The target was the type I restriction enzyme R protein N-terminal domain-containing protein from Chlamydiota.

Target sequence: MASEKIYCPIRQEWVAALPEEYVRQSLITKMIRQLGFPVGLMGVERELSLMPHLSQAKMIPDRRIDIVCFGQGIHPAHALYPLLVIECKAVNLSTKVINQVTGYNHFLGAYFIAVANQHEIKFGWQNALKKEYAFIDFIPTYQDLLKSCQGLLNPPNK

Starting minibinder: METITEFGGRKYRITIENFDVDDFVKVKLISLHGNMALFEAETKKGRKLRFLYFIGTGRIYINSNGSRSRKRKREKVRIRITEIE

Computed backbone of the complex, before any changes:
């Protein structure tokens, strides 16, 4: 049990197989194999200071993003920009968990967010004319999300 | 079915065919986000559901209840979204 490990293809290493890690790796597998997310554009436990689009920001919160997937050419100002960020939990998805992700996305500016546990997923985006987020219970394909960004009139201002 | 709804200060004509439309009494456009259209619908039985439509691909995802019907329907579903001037 304590020596159990699971392979992470994003980090390219074996990691401790904690409950949250199983949720994370199960979701990563689905994203790559079923939803077409490119391994080379994904990060796990990525620090905000290491986000390419934040390289000129003066004050960066000391936070890590559980899962991030980037898109290329989806933002007029940045060649590489966060398309989707995900928080994985081993517990029920409460409003506190959702608020944590919407809270740090205010600074990060990803097009889409999600929270997931072993039973459910909440995938969301912010309405352009309202500060509220709209949510659904699954993650669309990478290509669908890329195309939705290309149709946006007002990309995130970061 | 056909209905008129508003999003972002603009009016849209929504036409939905072959999507069990006879069961819908109400359809509203909740969000139009690039090529992604999120709808909320209410059936004759009072159930509320959301479905997500991707304009370019025509892909439709449905979230109705705890069972989450992610299966594609065999029937040909057509959704048209037209902005009204």
């Amino acid at each position: 049990m304590a020596s159990e490990k699971i392979y992470c293809p994003i980090r390219q290493e074996w990691v401790a197989a904690l409950p949250e890690e199983y949720v994370r790796q199960s979701l990563i597998t689905k994203m790559i194999r079923q939803l077409g997310f490119p391994v080379g554009l994904m990060g796990v436990e990525r620090e905000l200071s290491l986000m390419p689009h934040l390289s000129q920001a003066k004050m960066i919160p000391d936070r890590r993003i559980d899962i991030v997937c980037f898109g290329q050419g989806i933002h007029p100002a940045h060649a590489l920009y966060p398309l989707l960020v995900i928080e994985c939990k081993a517990v029920n998805l409460s409003t506190k968990v959702i608020n944590q992700v919407t809270g740090y996305n205010h600074f990060l500016g990803a097009y889409f967010i999600a929270v997931a546990n072993q039973h459910e997923i909440k995938f969301g985006w912010q309405n352009a004319l309202k500060k509220e987020y709209a949510f659904i219970d699954f993650i669309p394909t990478y290509q669908d999300l890329l195309k939705s960004c290309q149709g946006l009139l007002n990309p995130p201002n970061k | 079915m056909e209905t008129i709804t508003e999003f972002g200060g603009r009016k849209y004509r929504i036409t939905i065919e072959n999507f069990d439309v006879d069961d819908f009494v109400k359809v509203k456009l909740i969000s139009l986000h690039g090529n992604m259209a999120l709808f909320e619908a209410e059936t004759k039985k009072g159930r509320k559901l959301r479905f997500l439509y991707f304009i370019g691909t025509g892909r439709i995802y449905i979230n109705s209840n705890g069972s989450r019907s992610r299966k594609r329907k065999r029937e040909k579903v057509r959704i048209r979204i037209t902005e009204i001037e």

Every structure and every change in binding described here was predicted by computer, and none was measured in the lab.

## Variant 1: position 69

We begin with Ser69→Lys, in a binder loop where the serine had no consistent contact with the target. This form was predicted to perform on a par with the starting design, which remained the incumbent. The lysine found no steady partner either, which probably explains the tie.

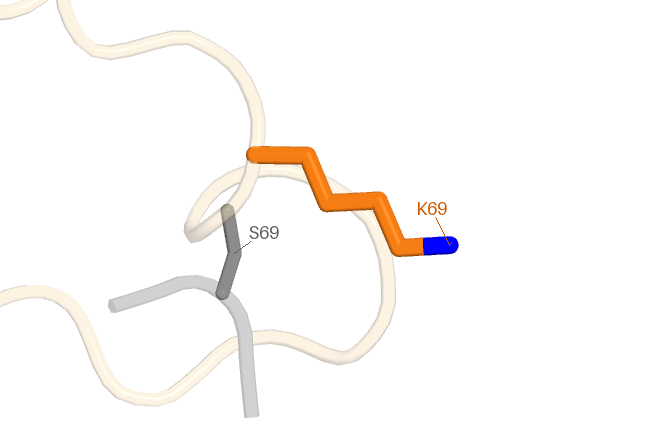
Ser69→Lys is shown with the old binder overlaid on the new pose, the old side chain gray and the new orange; target residues, blue in close-ups, are too distant to appear. Only one of the repeated predictions is pictured each time, with dashes for its possible hydrogen bonds; the text follows the consensus of the predictions, so the two can differ.

## Variant 2: three loop positions

Next came Asn35→Ser/Asn65→Leu/Lys71→Val. Only Asn35 had engaged the target, resting against its Lys147 and hydrogen-bonding to that residue's backbone. Predicted binding was better than the incumbent's, and all three substitutions were carried forward.

Ser35 kept the hydrogen bond and formed a backbone-to-backbone one with target Ser148, while binder Phe54 reached target Leu145 and Ser148. Leu65 and Val71 made no lasting contact. Perhaps the smaller serine let this target helix sit closer, though its contribution was not isolated.

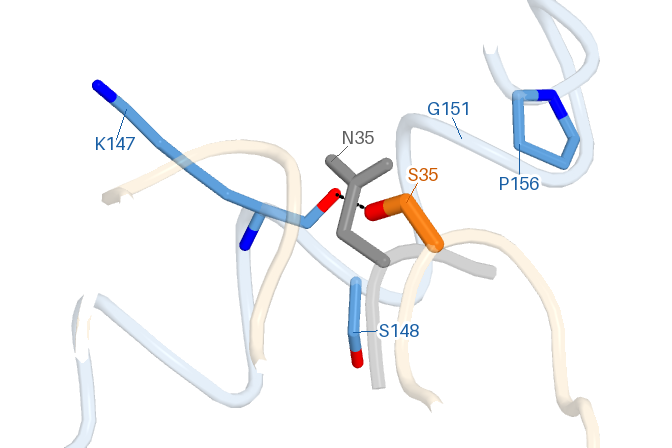
Asn35→Ser is shown with target Lys147, Ser148, Gly151 and Pro156.

## Variant 3: position 30

Ile30→Val shortened a side chain on the binder's third strand that had no regular target partner. With valine present, the binder's hold was expected to tighten, and this became the incumbent. Val30 only grazed target Asn127, so the contacts don't really explain the gain.

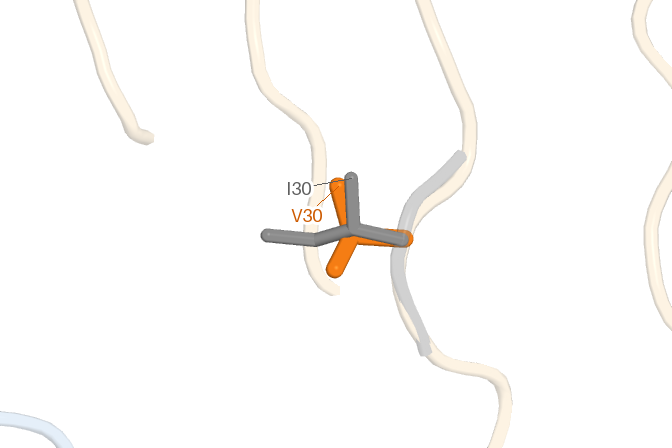
Ile30→Val is shown, with no target residue near enough to draw.

## Variant 4: position 52

Leu52→Met changed a fifth-strand residue that brushed target Trp125, Ile136, Phe138 and Pro140. The binder bearing methionine underperformed the incumbent by a wide margin in the prediction, and was dropped.

Met52 pressed against target Trp125 and Ile136, but binder Ser35 lost its backbone bond to target Ser148, and binder Phe54 left target Leu145 and Ser148. The longer side chain may have bought local contact by pushing the binder off the helix.

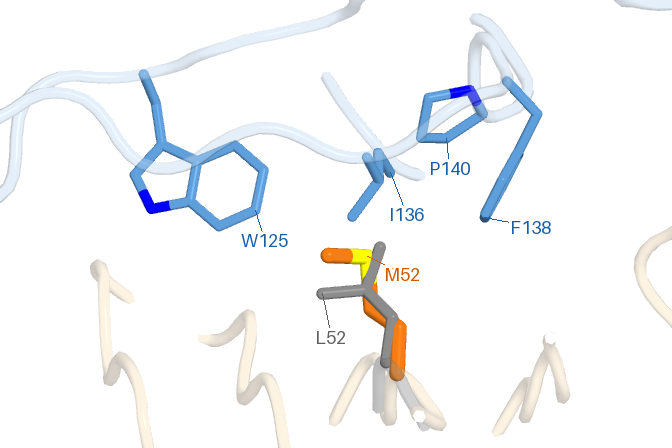
Leu52→Met is shown with target Trp125, Ile136, Phe138 and Pro140.

## Variant 5: positions 7, 31 and 59

Now consider Phe7→His/Ser31→Thr/Arg59→Glu, each on a different strand. Phe7 had lain against target Asn127 and Leu129, Ser31 had hydrogen-bonded to target Trp125, and Arg59 had formed a salt bridge with target Asp144. This form was predicted to perform far worse than the incumbent, and was set aside.

The binder could not be placed reliably, so we have no new contacts to read. Putting a negative charge opposite the aspartate is an obvious suspect, but any of the three could have contributed.

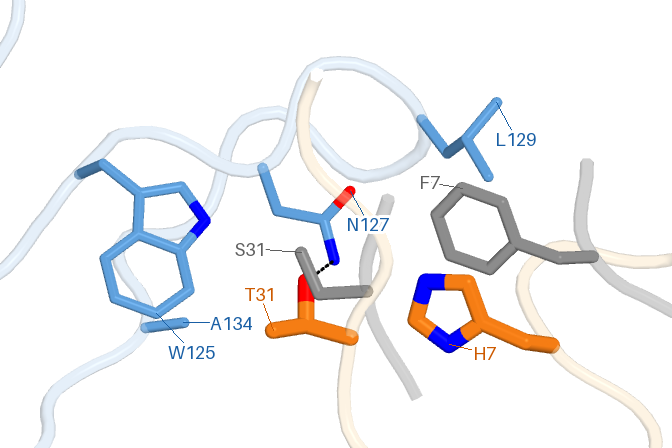
Ser31→Thr and Phe7→His are shown with target Trp125, Asn127, Leu129 and Ala134.

## Variant 6: positions 33, 56 and 69

In His33→Phe/Gly56→Lys/Ser69→Lys, the third-strand histidine had leaned on target Phe112 and Trp125. In the loops, Gly56 had skimmed target Lys147, and Ser69 had by now acquired a hydrogen bond to target Asp137. Modelled binding was better than the incumbent's, and the set was kept.

Phe33 added target Tyr111 and Leu152 to the histidine's partners, filling a greasy, aromatic patch that plausibly suits a nonpolar ring. Lys56 lay along target Lys147 and hydrogen-bonded to the backbone of target Gln150. Lys69 had no steady partner and had been neutral earlier, so I would suspect the other two, without being able to separate them.

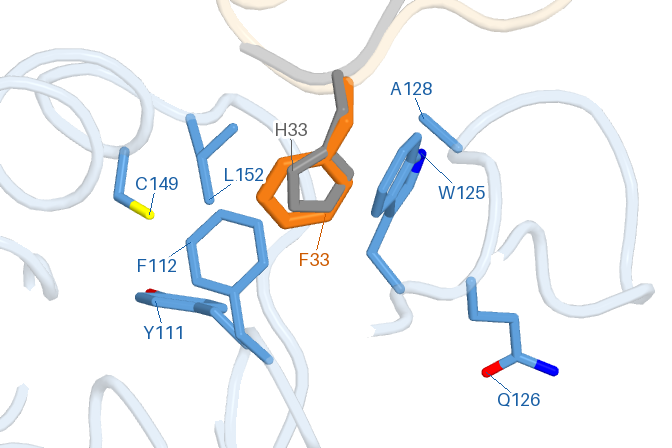
His33→Phe is shown with nearby target residues, including Tyr111, Phe112, Trp125 and Leu152.

## Variant 7: position 38

Leu38→Ile swapped one isomer for another on the fourth strand, where the leucine met target Trp125. The binder's hold was predicted to loosen, so leucine stayed.

Ile38 still reached the tryptophan, but binder Phe33 and Leu52 no longer did. Isoleucine branches right beside the backbone, and that shape probably disturbed how its neighbors fitted around the ring.

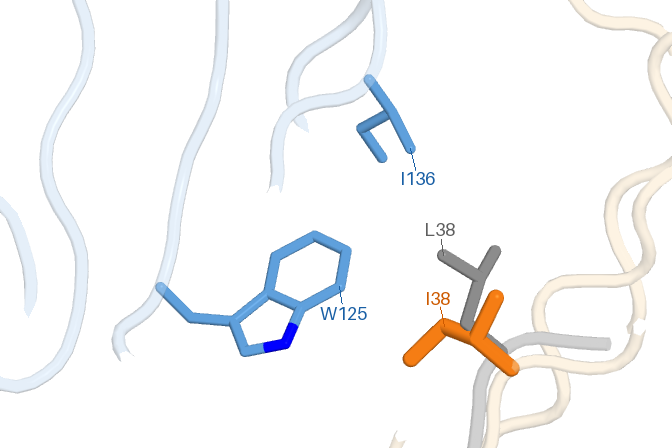
Leu38→Ile is shown with target Trp125 and Ile136.

## Variant 8: position 36

On the same strand, Met36→Ile replaced a residue nestled against target Phe112 and Trp125. The isoleucine binder fell far short of the incumbent in the prediction, and was discarded.

Ile36 kept both partners and added target Ser148. However, binder Phe33 lost target Leu152, Phe54 lost target Ser148, and Arg59 lost a hydrogen bond to target Thr141. Slim, flexible methionine seems to have fitted where a stiff branch crowded the interface.

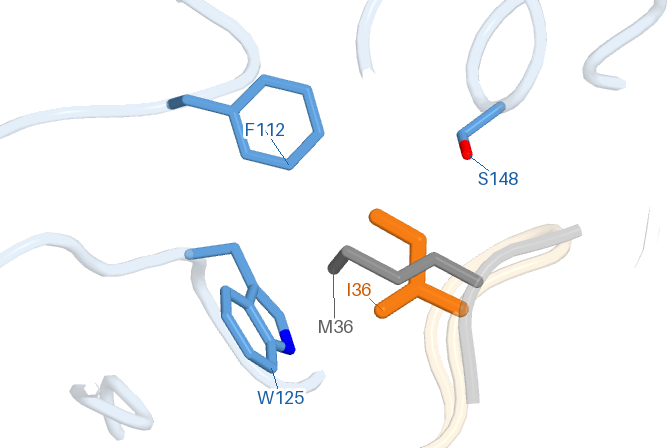
Met36→Ile is shown with target Phe112, Trp125 and Ser148.

## Variant 9: positions 7, 36 and 61

Then came Phe7→Ala/Met36→Ala/Tyr61→Leu. Phe7 had touched target Asn127 and Lys130, and Met36 target Phe112 and Trp125. Tyr61, on the sixth strand, had covered target Phe138 and Pro140 and hydrogen-bonded to target Asp144 and the Thr141 backbone. This form was computed to perform far worse, and the incumbent stood.

No trustworthy arrangement of the complex emerged. Stripping so much nonpolar surface along with the tyrosine's hydroxyl was likely too costly, though we cannot apportion the blame.

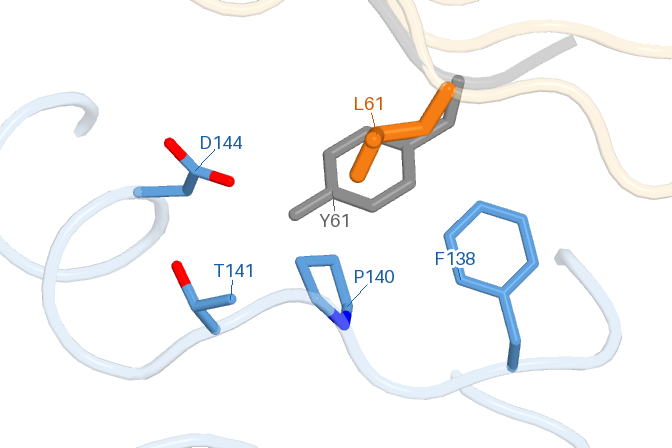
Tyr61→Leu is shown with target Phe138, Pro140, Thr141 and Asp144.

## Variant 10: positions 7, 43 and 63

Phe7→Leu/Thr43→Asp/Asn63→Gln again altered the ring beside target Asn127 and Lys130. Thr43 had no stable contact, and Asn63 had hydrogen-bonded to target Asp137. Predicted binding surpassed the incumbent's, and this variant took its place.

Leu7 settled against target Leu129, while Asp43 stayed uninvolved. Gln63 traded the hydrogen bond for contact with target Phe138, as binder Leu52 and Val71 also closed on that ring. Better burial of these nonpolar target residues may explain the gain, which belongs to the set as a whole.

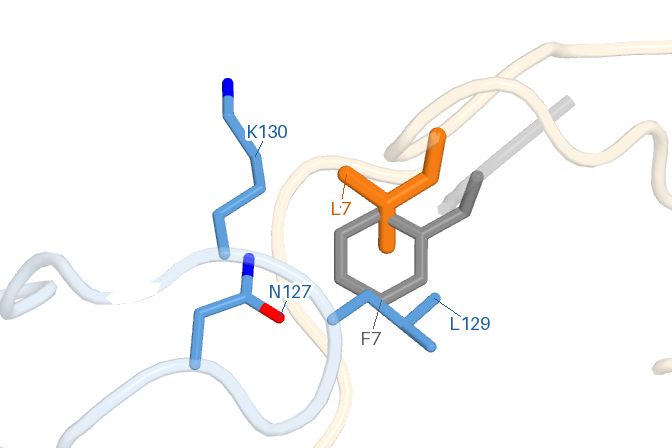
Phe7→Leu is shown with target Asn127, Leu129 and Lys130.

## Variant 11: position 54

Phe54→Val removed a fifth-strand ring that spanned target Pro140, Asp144, Leu145 and Ser148. The binder's hold was expected to weaken, and phenylalanine was retained.

Of those partners, Val54 reached only Asp144, and binder Ser35 lost its backbone bond to target Ser148. Valine was presumably too short to cover this face of the helix.

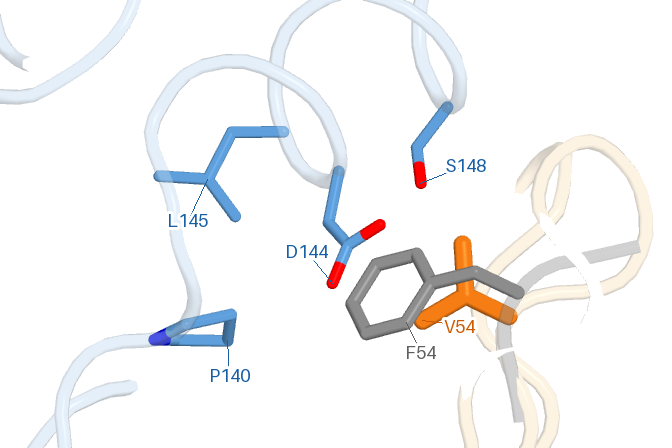
Phe54→Val is shown with target Pro140, Asp144, Leu145 and Ser148.

## Variant 12: position 50

Arg50→Tyr, also on the fifth strand, replaced a hydrogen-bond partner of the target's Phe135 backbone. The binder bearing tyrosine underperformed the incumbent in the model, and was not kept.

Tyr50 made no persistent contact, and binder Leu52 slipped off target Phe138, although binder Gln63 picked up target Ile136 and Asp137. A rigid ring apparently could not mimic arginine's long, flexible reach to the backbone.

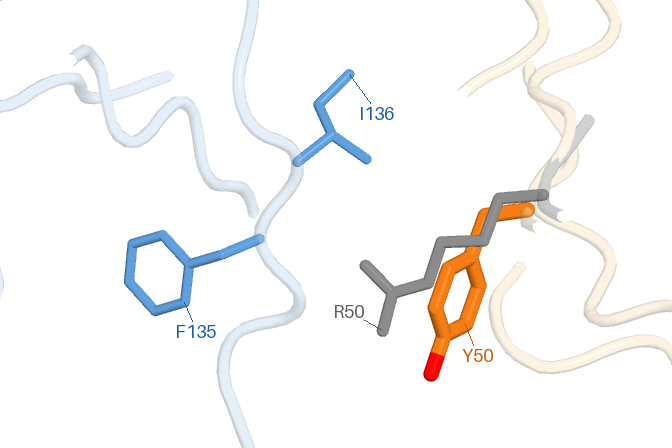
Arg50→Tyr is shown with target Phe135 and Ile136.

## Variant 13: positions 10, 32 and 54

Take Arg10→Pro/Leu32→His/Phe54→Leu. Second-strand Arg10 had rested on target Leu129, Leu32 had made a backbone-to-backbone bond with target Ala128, and Phe54 had covered target Pro140 and the adjoining helix. This form was predicted to fare far worse than the incumbent, and was rejected.

His32 preserved the backbone bond, but Pro10 lost contact, and Leu54, like valine before it, reached only target Asp144. Losing the ring probably hurt again, and proline may also have distorted its strand.

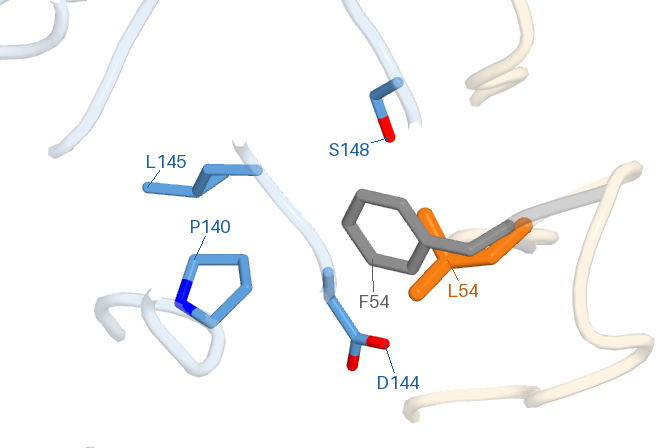
Phe54→Leu is shown with target Pro140, Asp144, Leu145 and Ser148.

## Variant 14: positions 7, 33 and 50

In Leu7→Pro/Phe33→Ala/Arg50→Gly, the original residues had engaged the target's Leu129, its aromatic patch and its Phe135 backbone, respectively. Computed binding was far below the incumbent's, so nothing was carried forward.

Pro7 still met target Leu129, but Ala33 merely brushed target Trp125 and Ser148, and Gly50 offered no steady contact. The emptied patch and missing hydrogen bond likely both mattered, and proline and glycine are also poor strand formers.

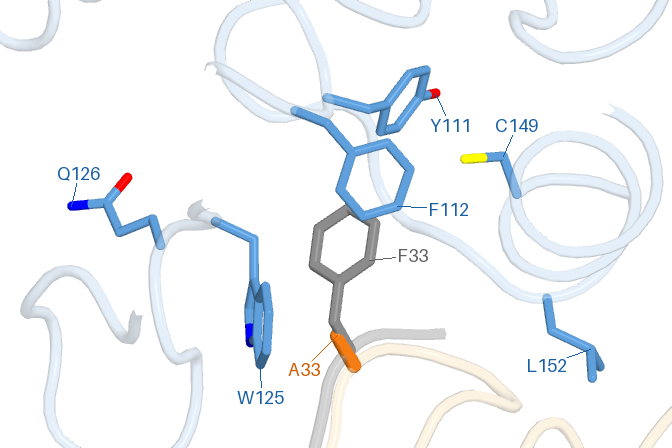
Phe33→Ala is shown with nearby target residues, including Tyr111, Phe112, Trp125 and Leu152.

## Variant 15: positions 30, 33 and 56

Val30→Phe/Phe33→Tyr/Lys56→Arg enlarged three side chains. Val30's backbone had hydrogen-bonded to target Asn127, Phe33 had filled the aromatic patch, and Lys56 had engaged target Lys147 and Gln150. The binder's hold was predicted to loosen, and the incumbent remained.

Arg56 reproduced the lysine's contacts, but Phe30 lost the backbone bond. Tyr33 hydrogen-bonded to the target's Tyr111 backbone while giving up target Leu152. Extra bulk at binder position 30 or the hydroxyl at 33 may have spoiled the fit.

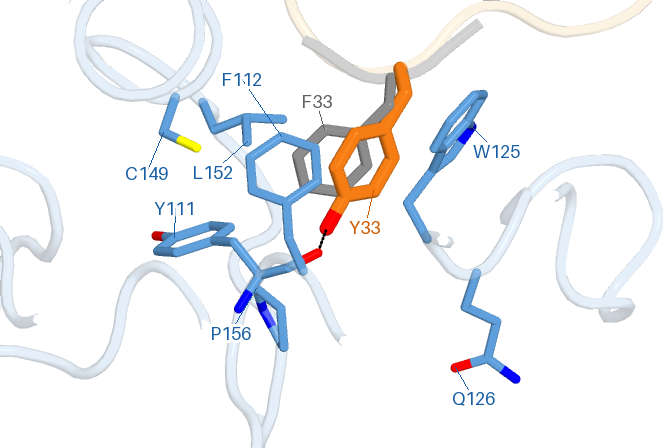
Phe33→Tyr is shown with nearby target residues, including Tyr111, Phe112, Trp125, Gln126 and Leu152.

## What the target wants

The best design was variant 10, predicted to bind far better than the start, with a confidently modelled interface.

Final sequence: METITELGGRKYRITIENFDVDDFVKVKLVSLFGSMALFEAEDKKGRKLRFLYFIKTGRIYIQSLGSRKRVRKREKVRIRITEIE

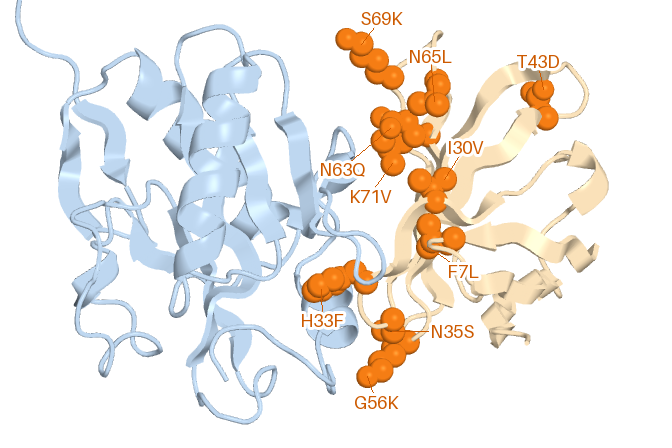
The final complex is shown with the target pale blue, the binder pale orange and the side chains that differ from the start as orange spheres.

So what should we take away? The predictions favor a close nonpolar fit around target Phe112 and Trp125, supplied by binder Phe33, Met36, Leu38 and Leu52. They favor aromatic rings at binder positions 54 and 61, over target Pro140 and the neighboring helix. Nonpolar contact with target Leu129 and Phe138, including from binder Leu7 and Val71, also accompanied a predicted gain.

Around this core, the favored designs paired binder Arg59 with target Asp144 and binder Ser31 with target Trp125. Small binder residues Val30 and Ser35 made backbone hydrogen bonds, while the long side chains of Arg50 and Lys56 reached the target's backbone.

The predictions argue against isoleucine at binder position 36 or 38, methionine at 52, a smaller aliphatic side chain at 54 and tyrosine at 50. Less certainly, since these were tried only in combinations, they discourage an acid at 59, shrinking 33 or 61, and proline in the strands. Even swaps between similar hydrophobic residues could be costly here, so shape appeared to matter as much as chemistry.